The target is a class I SAM-dependent methyltransferase from Burkholderiaceae: MKAPIDLHALEQATSLALADGHFLFHTHRLSPSDKAIAWALRAAMNPPKGAIVLDAGCGIGELSRLMSEDRPDLSFILANISEFQLGMCPCGPQFKWLHADCLDLPIVDEHVDAVMFVSALTQMDAKFVLHEAARVTKPGGIVFLAEMVREYGDIDEFEAVTTARVHTSDELEGFAAAAGLKLDFGCAIHDTDDSHFRKLLREVDRESLLDPIRFAIMRFIKE

The starting design is an 87-residue minibinder: MEKFKRLTPEEALEFAENLDEEMQEIMAGVVVLNLVSSAGEDGEEFDKNFEELLEKYEKGEITVIEFAKKLLEGRKKEMLKEIFKLK

Modelled complex:
């Protein structure tokens, strides 16, 4: 059972990150590379023309904002449990704000063309959230993950410190399959040596906590 | 896809040469994500190169595979400069 998110702590962390110039929360990259990250994730997700995309756990919506610049044909539903973060999200005809828990989305069945979870799913009950994602996704639609995955071993300390629940790719594929989502494409990418998160752990001599963890892309198609 | 695979930028580019245009764009996304993940805090040169090459791709002057290959080559040159600084 995933512990509830401490919204007050999240607000403080968000404010500190913004003061430090970290506008894209999904990958912990510094601002100069954010356009490249957004382009890369959009390309890998490959949403159809005119797609409605649910950004599940959207932070302050910066990823969707950047994707909208690349693909002005897309529409985004920006879902967040934090009203504080949601209040910083982009405005405009391409964006709809949704204050919601991804466990119970106020979205009708088979409404969106794609759902993306980018560095958000580890803070949720992945098994149940993937069922809800599948429910709101159209047949033939996309559920896209860009998340940390665990390759081996016991990561209890990492999960306690970060409040994350980090699954293996096999576990995520199993959860998705049970929800009617078939893996179309998946790969691990090289972990960055200079991510903001890795640097923080290095400062306290805890960098080795990341040894069993990789960043992975998994693209699922709803059957 | 029956199993999860780990791809390097080189492997993804080699794979992409034989794919249709849609799949080439997906694989280019994987390559770019890997490259930007490796650029670190001093990614200003990468970002400048990325924006210049992206403009050429959007204008149709280069293909998405050429875009990804040129980005990879630029990143390799930058890594060599860092190595020769004898960190």
């Amino acid at each position: 059972m995933k512990a509830p998110i401490d919204l007050h702590a999240l607000e403080q962390a968000t404010s500190l990150a913004l003061a430090d110039g970290h506008f894209l929360f999904h990958t912990h990259r510094l601002s100069p590379s954010d356009k490249a990250i957004a382009w890369a994730l959009r390309a890998a997700m490959n949403p159809p023309k005119g797609a409605i995309v649910l950004d599940a756990g959207c932070g302050i919506g910066e990823l969707s904002r950047l994707m909208s610049e690349d693909r002005p044909d897309l529409s985004f539903i920006l879902a967040n449990i934090s009203e504080f973060q949601l209040g910083m999200c982009p405005c405009g005809p391409q964006f709809k704000w949704l204050h919601a828990d991804c466990l119970d989305l106020p979205i009708v069945d088979e409404h969106v063309d794609a759902v993306m979870f980018v560095s958000a799913l580890t803070q949720m009950d992945a098994k149940f959230v993937l069922h809800e994602a599948a429910r709101v996704t159209k047949p033939g639609g996309i559920v896209f993950l860009a998340e940390m995955v665990r390759e081996y071993g016991d990561i209890d300390e990492f999960e306690a410190v970060t409040t994350a629940r980090v699954h293996t790719s096999d576990e995520l594929e199993g959860f998705a399959a049970a929800a009617g989502l078939k893996l179309d494409f998946g790969c691990a990418i090289h972990d960055t040596d200079d991510s903001h998160f890795r640097k923080l752990l290095r400062e306290v001599d805890r960098e080795s906590l990341l040894d069993p963890i990789r960043f992975a892309i998994m693209r699922f198609i709803k059957e | 896809m029956e199993k999860f695979k780990r791809l390097t930028p080189e492997e993804a580019l080699e794979f992409a040469e034989n794919l249709d245009e849609e799949m080439q764009e997906i694989m280019a996304g994987v390559v770019v994500l890997n490259l930007v993940s490796s650029a670190g805090e001093d990614g200003e040169e990468f970002d400048k190169n990325f924006e210049e090459l992206l403009e050429k791709y959007e204008k149709g002057e280069i293909t998405v595979i050429e875009f990804a290959k040129k980005l990879l080559e630029g990143r390799k040159k930058e890594m060599l400069k860092e190595i020769f600084k004898l960190k």

The site spans a helical stretch of the target from P32 to M45, strands carrying F185, C187, I189, F215 and I217, and a loop from H190 to S195. The binder's second helix lies across these elements, its third and fourth helices meet target W39, and its N-terminal segment runs beside target A188. All binding effects described here are estimated from computed structures, and none has been tested by experiment.

What happens when the starting binder takes the replacements V36->A + F46->A + F67->S?

Prediction: Modelled affinity falls sharply. In the starting design, binder V36 rests against target S33, A36 and I37, binder F46 grazes target A36, and binder F67 meets target W39. With all three shortened, the candidate has no reliable bound position. Lost nonpolar packing is a plausible cause, but no single replacement can be blamed.

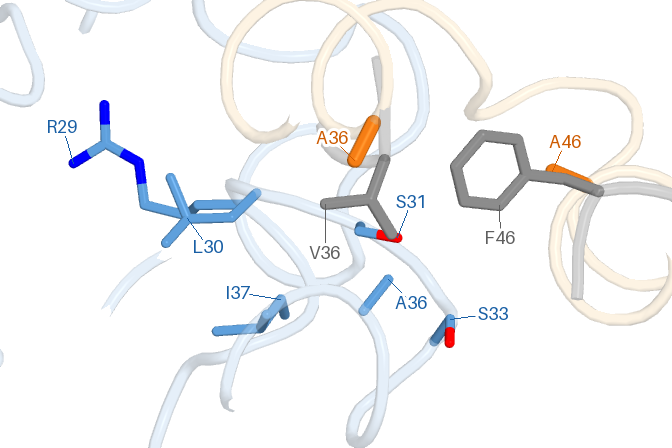
Binder V36->A and F46->A are shown near target S33, A36 and I37, with old side chains in gray, new ones in orange and target residues in blue. Dashes in these pictures mark polar contacts in a single prediction; some don't hold up in repeat predictions, and the text doesn't count them.

How does I26->Y, in the binder's second helix, fare?

Prediction: The candidate underperforms the starting design in silico. Isoleucine touches target A44 and N46, while tyrosine keeps A44 and trades N46 for F185. Farther away, binder R6 gains a hydrogen bond to target H190 but loses its salt bridge to target E151 and its contact with R214. Accommodating the ring may shift the binder at the expense of its N-terminal contacts.

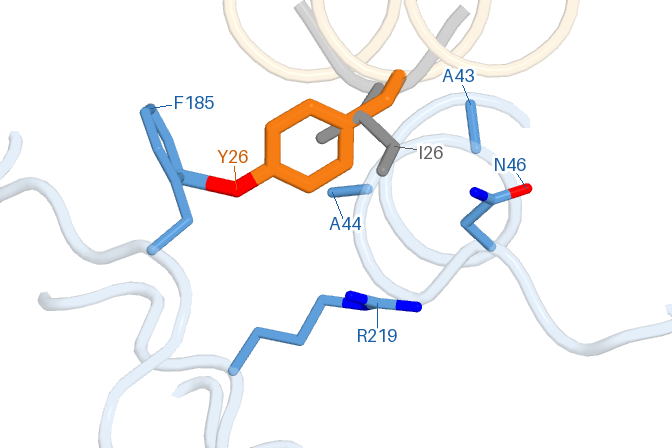
Binder I26->Y is shown with target A44, N46 and F185.

What does V32->M + F50->Y + L54->F do around target W39?

Prediction: The combination is expected to be very harmful. Binder positions 32 and 54 keep their partners, but position 50 loses target W39, which binder Y57 now touches. The salt bridge from binder R6 to target E151 also disappears. Three larger side chains may crowd the tryptophan, although their effects cannot be separated.

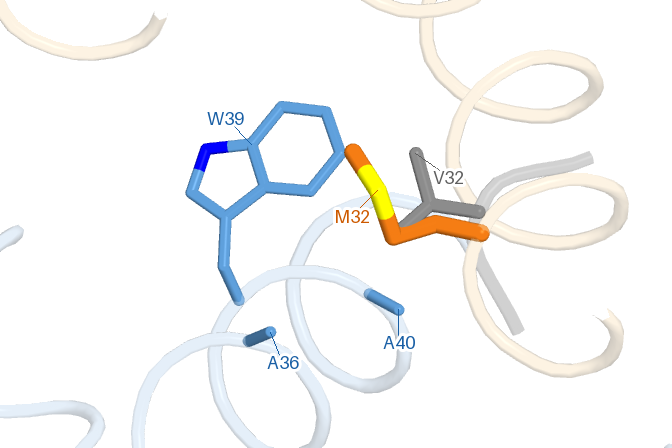
Binder V32->M appears beside target A36, W39 and A40.

How does the binder's second helix respond to G29->N + V32->W + A39->Q?

Prediction: Computed affinity drops steeply, and no dependable complex emerges. Originally, binder G29 lightly touches target W39, A40, A43 and A44, binder V32 sits against target W39 and A40, and binder A39 has no lasting partner. Added bulk where the two helices approach closely could hold them apart.

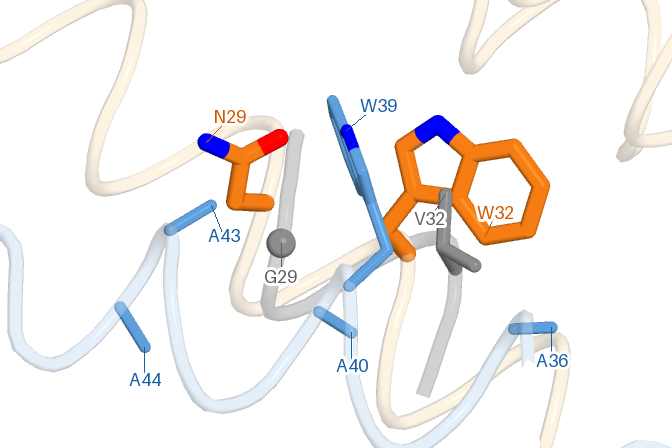
Binder V32->W and G29->N are drawn with target W39, A40, A43 and A44.

What does V32->W do alone?

Prediction: This candidate also underperforms badly in silico. Valine fits against target W39 and A40, whereas tryptophan leaves the binder without a credible placement. This replacement is enough to disrupt the modelled complex, probably because the indole needs more room than the target helix allows.

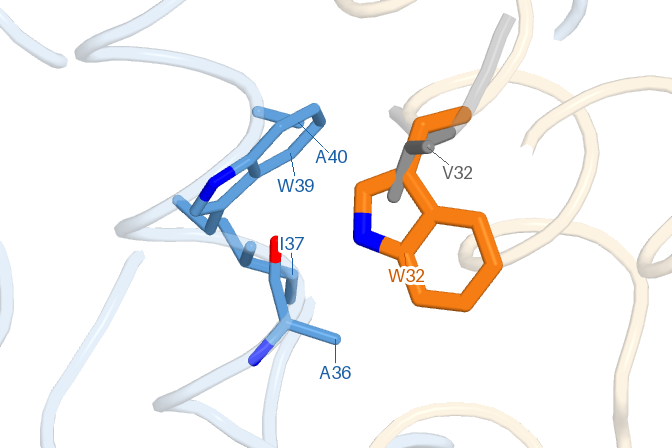
Binder V32->W is shown with target A36, I37, W39 and A40.

What about V32->F at the same position?

Prediction: Expected affinity falls far below that of the starting design. Phenylalanine still reaches target W39 and A40, and binder Y57 gains contact with that tryptophan. However, binder F4, R6 and V36 lose target A216, R214 and S33, respectively. Both aromatic replacements suggest a size limit here, and this one shows that a residue can keep its own partners while distant contacts suffer.

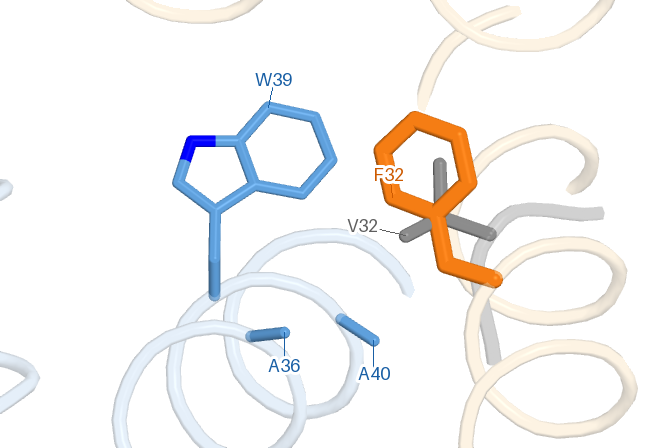
Binder V32->F appears with target A36, W39 and A40.

How does V36->Q, also in the second helix, compare?

Prediction: The replacement is predicted to be harmless, with no clear gain. Glutamine retains valine's contacts with target S33 and I37 but loses target A36. Its methylene groups may supply some of the same packing. The starting design remains the current lead.

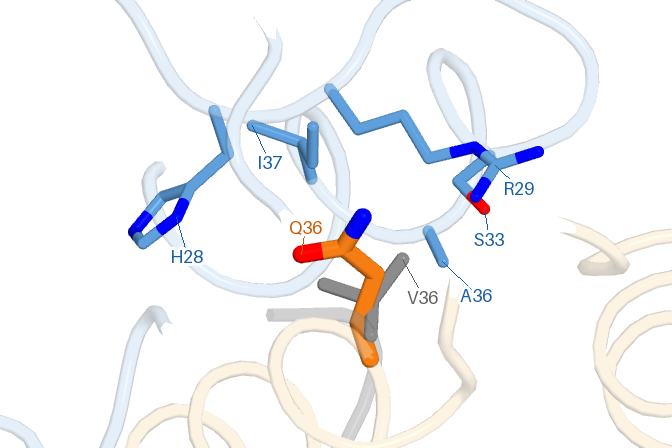
Binder V36->Q is drawn near target S33, A36 and I37.

What is the effect of N34->S, facing the end of a target strand?

Prediction: Modelled affinity is essentially unchanged. Asparagine lies against target H190, while the shorter serine only brushes target I189 and H190. The original contact therefore seems to contribute little, and the replacement is not kept.

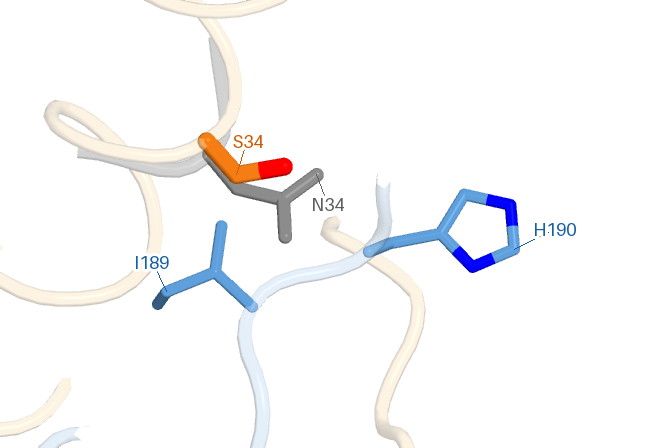
Binder N34->S is shown beside target I189 and H190.

What follows from I26->N, near the end of the target helix?

Prediction: Computed affinity rises, and this candidate becomes the current lead. Where isoleucine leaned on target A44 and N46, asparagine hydrogen-bonds to the backbone of target A43 and A44 and touches F185. Binder E22 also gains a salt bridge to target R219. Helix ends often expose backbone carbonyls, which may explain why a compact amide suits this spot better than isoleucine or tyrosine. N26 is carried forward.

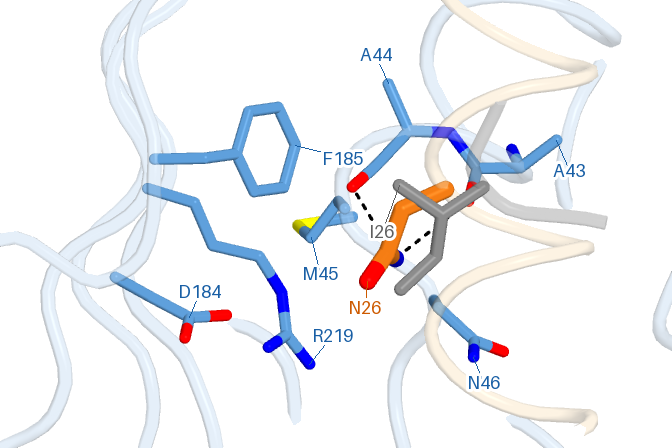
Binder I26->N appears with target A43, A44, N46, F185 and R219.

How does L33->F fare in the middle of the interface?

Prediction: The candidate matches the current lead in silico. Phenylalanine keeps leucine's contacts with target A40, I189, F215 and I217 and adds I37 and L41, while binder M27 loses target F185. This hydrophobic pocket appears to accept either side chain, so extra contacts need not bring a benefit. Leucine stays.

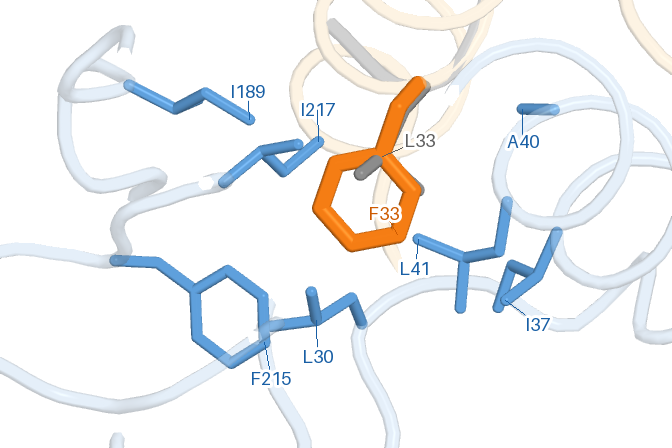
Binder L33->F is drawn among target I37, A40, L41, I189, F215 and I217.

What results from E22->D + G40->S + F67->N?

Prediction: Estimated affinity falls a long way, and the binder has no trustworthy bound arrangement. In the current lead, binder E22 pairs with target R219, binder G40 skims target L30 and D194, and binder F67 contacts target W39. A shorter acid, a less flexible loop or the loss of an aromatic ring could each contribute.

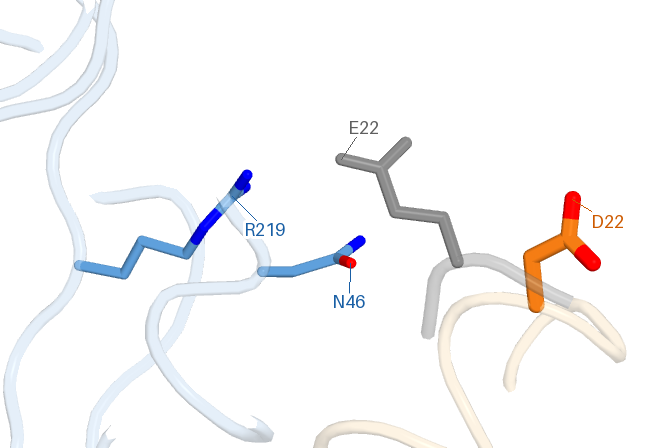
Binder E22->D is shown with target N46 and R219.

What does L33->P do within the second helix?

Prediction: It is predicted to be severely harmful, leaving no convincing complex. Leucine reaches target A40, I189, F215 and I217. Proline is shorter and lacks the backbone NH needed for a helical hydrogen bond, so it probably both empties the pocket and distorts the binder's main contact helix.

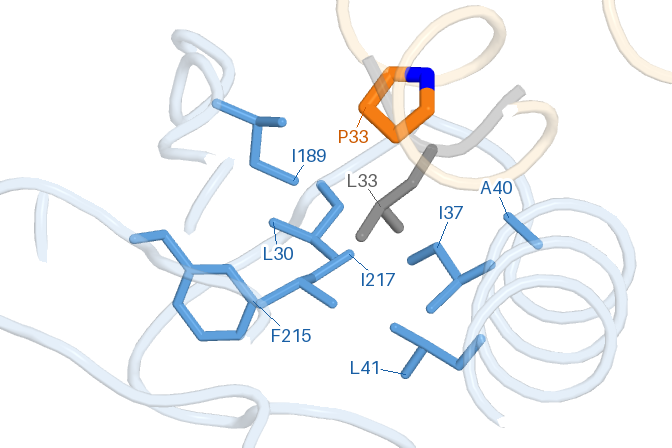
Binder L33->P appears with target A40, I189, F215 and I217.

How does M23->Y + A28->E + N34->K, all in that helix, compare?

Prediction: The candidate underperforms by a wide margin in silico and cannot be placed reliably. Beforehand, binder M23 only grazes target D184 and F185, binder A28 brushes target W39, and binder N34 rests on target H190. These modest contacts do not explain so large a drop, though added bulk or charge beside nonpolar surfaces might.

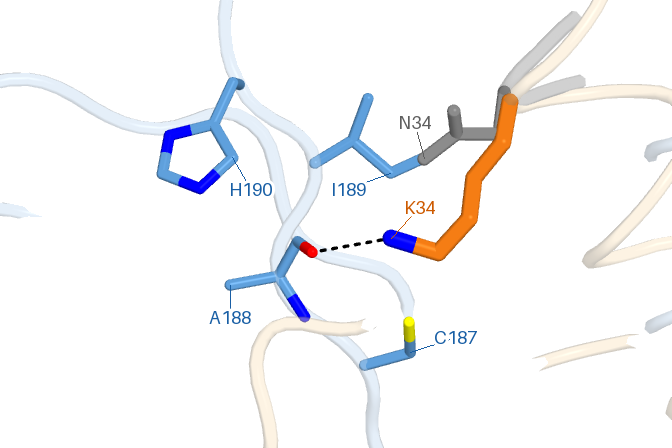
Binder N34->K is drawn with target C187, A188, I189 and H190.

What happens with L7->F + P9->S + N34->F?

Prediction: This candidate outperforms the current lead in silico and takes its place, with all three replacements carried forward. Binder L7 and P9 had no persistent target partners. Now F7, in the binder's strand, lies against target C187 and I189 and forms backbone hydrogen bonds with A188 and H190. Binder S9, in the first helix, hydrogen-bonds to target D191 and T192. Binder position 34 exchanges target H190 for I189, T192, D193 and F215.

Longer strand pairing, aromatic cover over target I189 and serine's ability to donate hydrogen bonds may together outweigh a lost salt bridge between binder E41 and target K199. The contribution of each replacement is unknown.

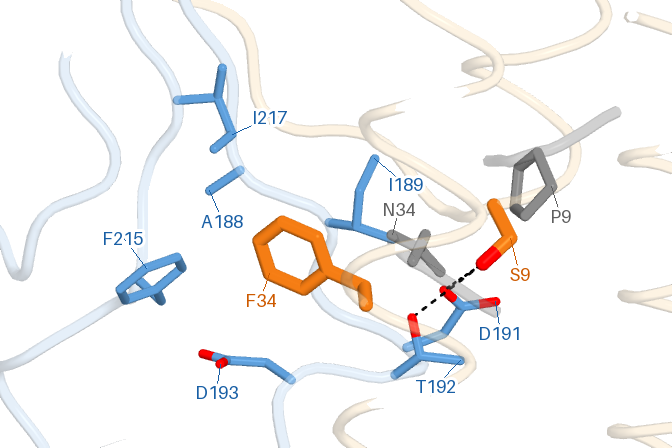
Binder N34->F and P9->S are shown with target I189, D191, T192, D193 and F215.

What is the effect of S37->L, late in the second helix?

Prediction: Modelled affinity holds steady. Serine lightly touches target D194, S195 and K199, whereas leucine settles against target I37 and F215. Binder F34 meanwhile loses target T192, which may offset the new nonpolar packing. The current lead keeps serine.

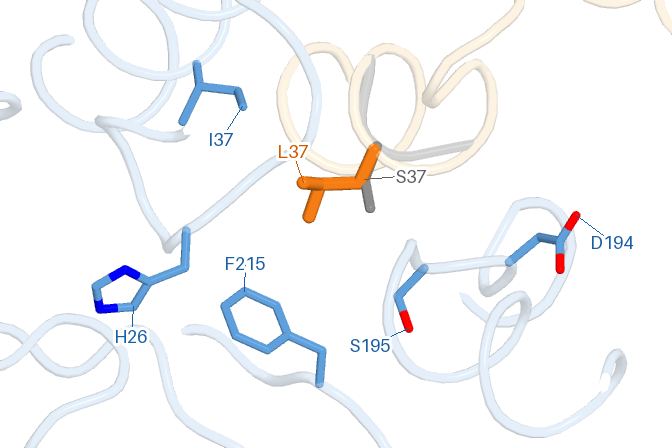
Binder S37->L appears near target I37, D194, S195 and F215.

How does D47->L fare in the third helix?

Prediction: It is expected to be harmless but no better, and is not adopted. Aspartate touches target P32 and S33 and hydrogen-bonds to the latter's backbone and side chain. Leucine retains only packing against that serine. The hydrogen bonds may offer little net benefit, perhaps because water competes for them.

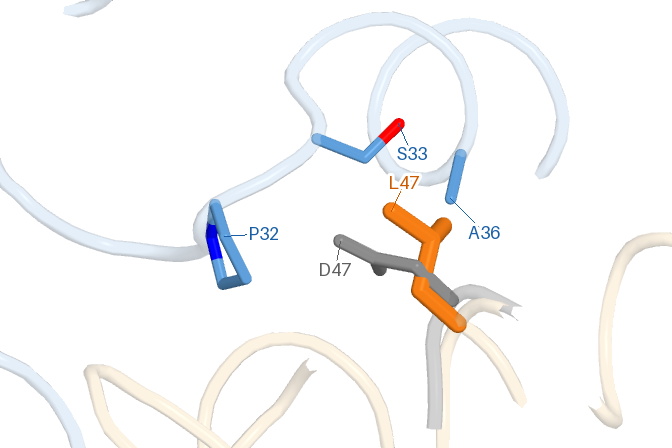
Binder D47->L is drawn beside target P32, S33 and A36.

What comes of E2->K + S37->L + L72->Y?

Prediction: The candidate is about level with the current lead in silico and does not displace it. Binder position 2 gives up faint contact with target L183 and D184, while position 72 gains a light touch on target D191. Binder L37 again meets target I37 and F215, and binder T8 loses target D191. These exchanges seem either minor or mutually offsetting.

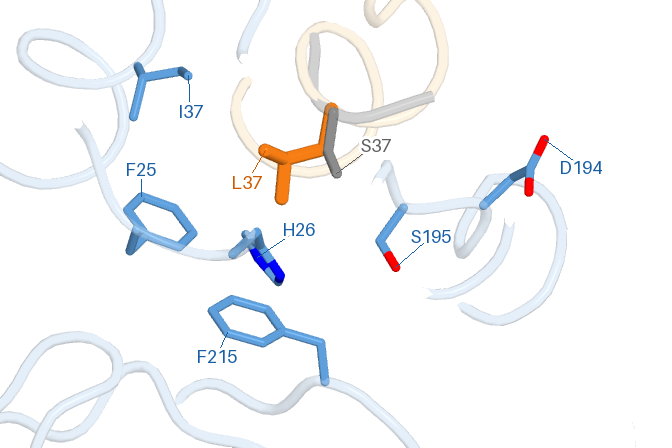
Binder S37->L is shown with target F25, H26, I37 and F215.

The best design overall carries L7->F + P9->S + I26->N + N34->F, has a confidently modelled interface, and far outperforms the starting design in silico: MEKFKRFTSEEALEFAENLDEEMQENMAGVVVLFLVSSAGEDGEEFDKNFEELLEKYEKGEITVIEFAKKLLEGRKKEMLKEIFKLK

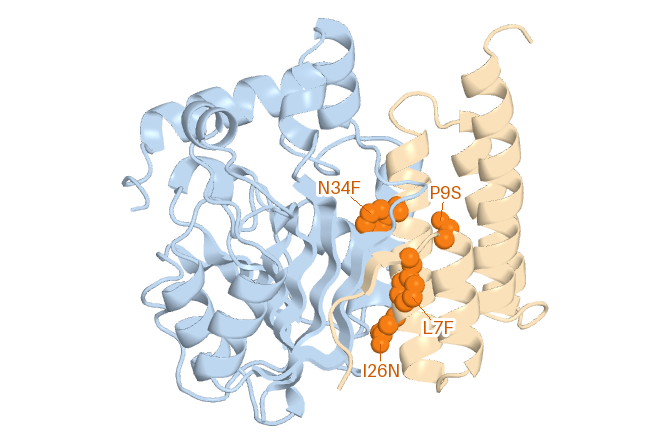
The whole final complex shows the target in pale blue and the binder in pale orange, with side chains that differ from the start as orange spheres.

The predictions favor a binder helix with a nonpolar face spanning the target's helix and strands. Binder M27, V30 and L33 cover the surface formed by target A40, L41, F185, C187, I189 and I217, with leucine or phenylalanine acceptable at position 33. A compact valine is favored at binder position 32, against target W39, which binder F50, L54 and F67 also surround.

Around this center, the predictions favor asparagine at binder position 26 to meet the backbone of target A43 and A44, with binder E22 and E25 near target R219 and R42. They also favor, as a set, aromatic residues at binder positions 7 and 34 over target I189 and a serine at position 9 beside target D191 and T192. Binder positions 36, 37 and 47 are more permissive, accepting glutamine, leucine and leucine, respectively.

The predictions disfavor aromatic bulk at binder position 32, tyrosine at 26 and proline at 33. Making binder F67 small and polar also deserves caution, although that evidence comes only from combined replacements.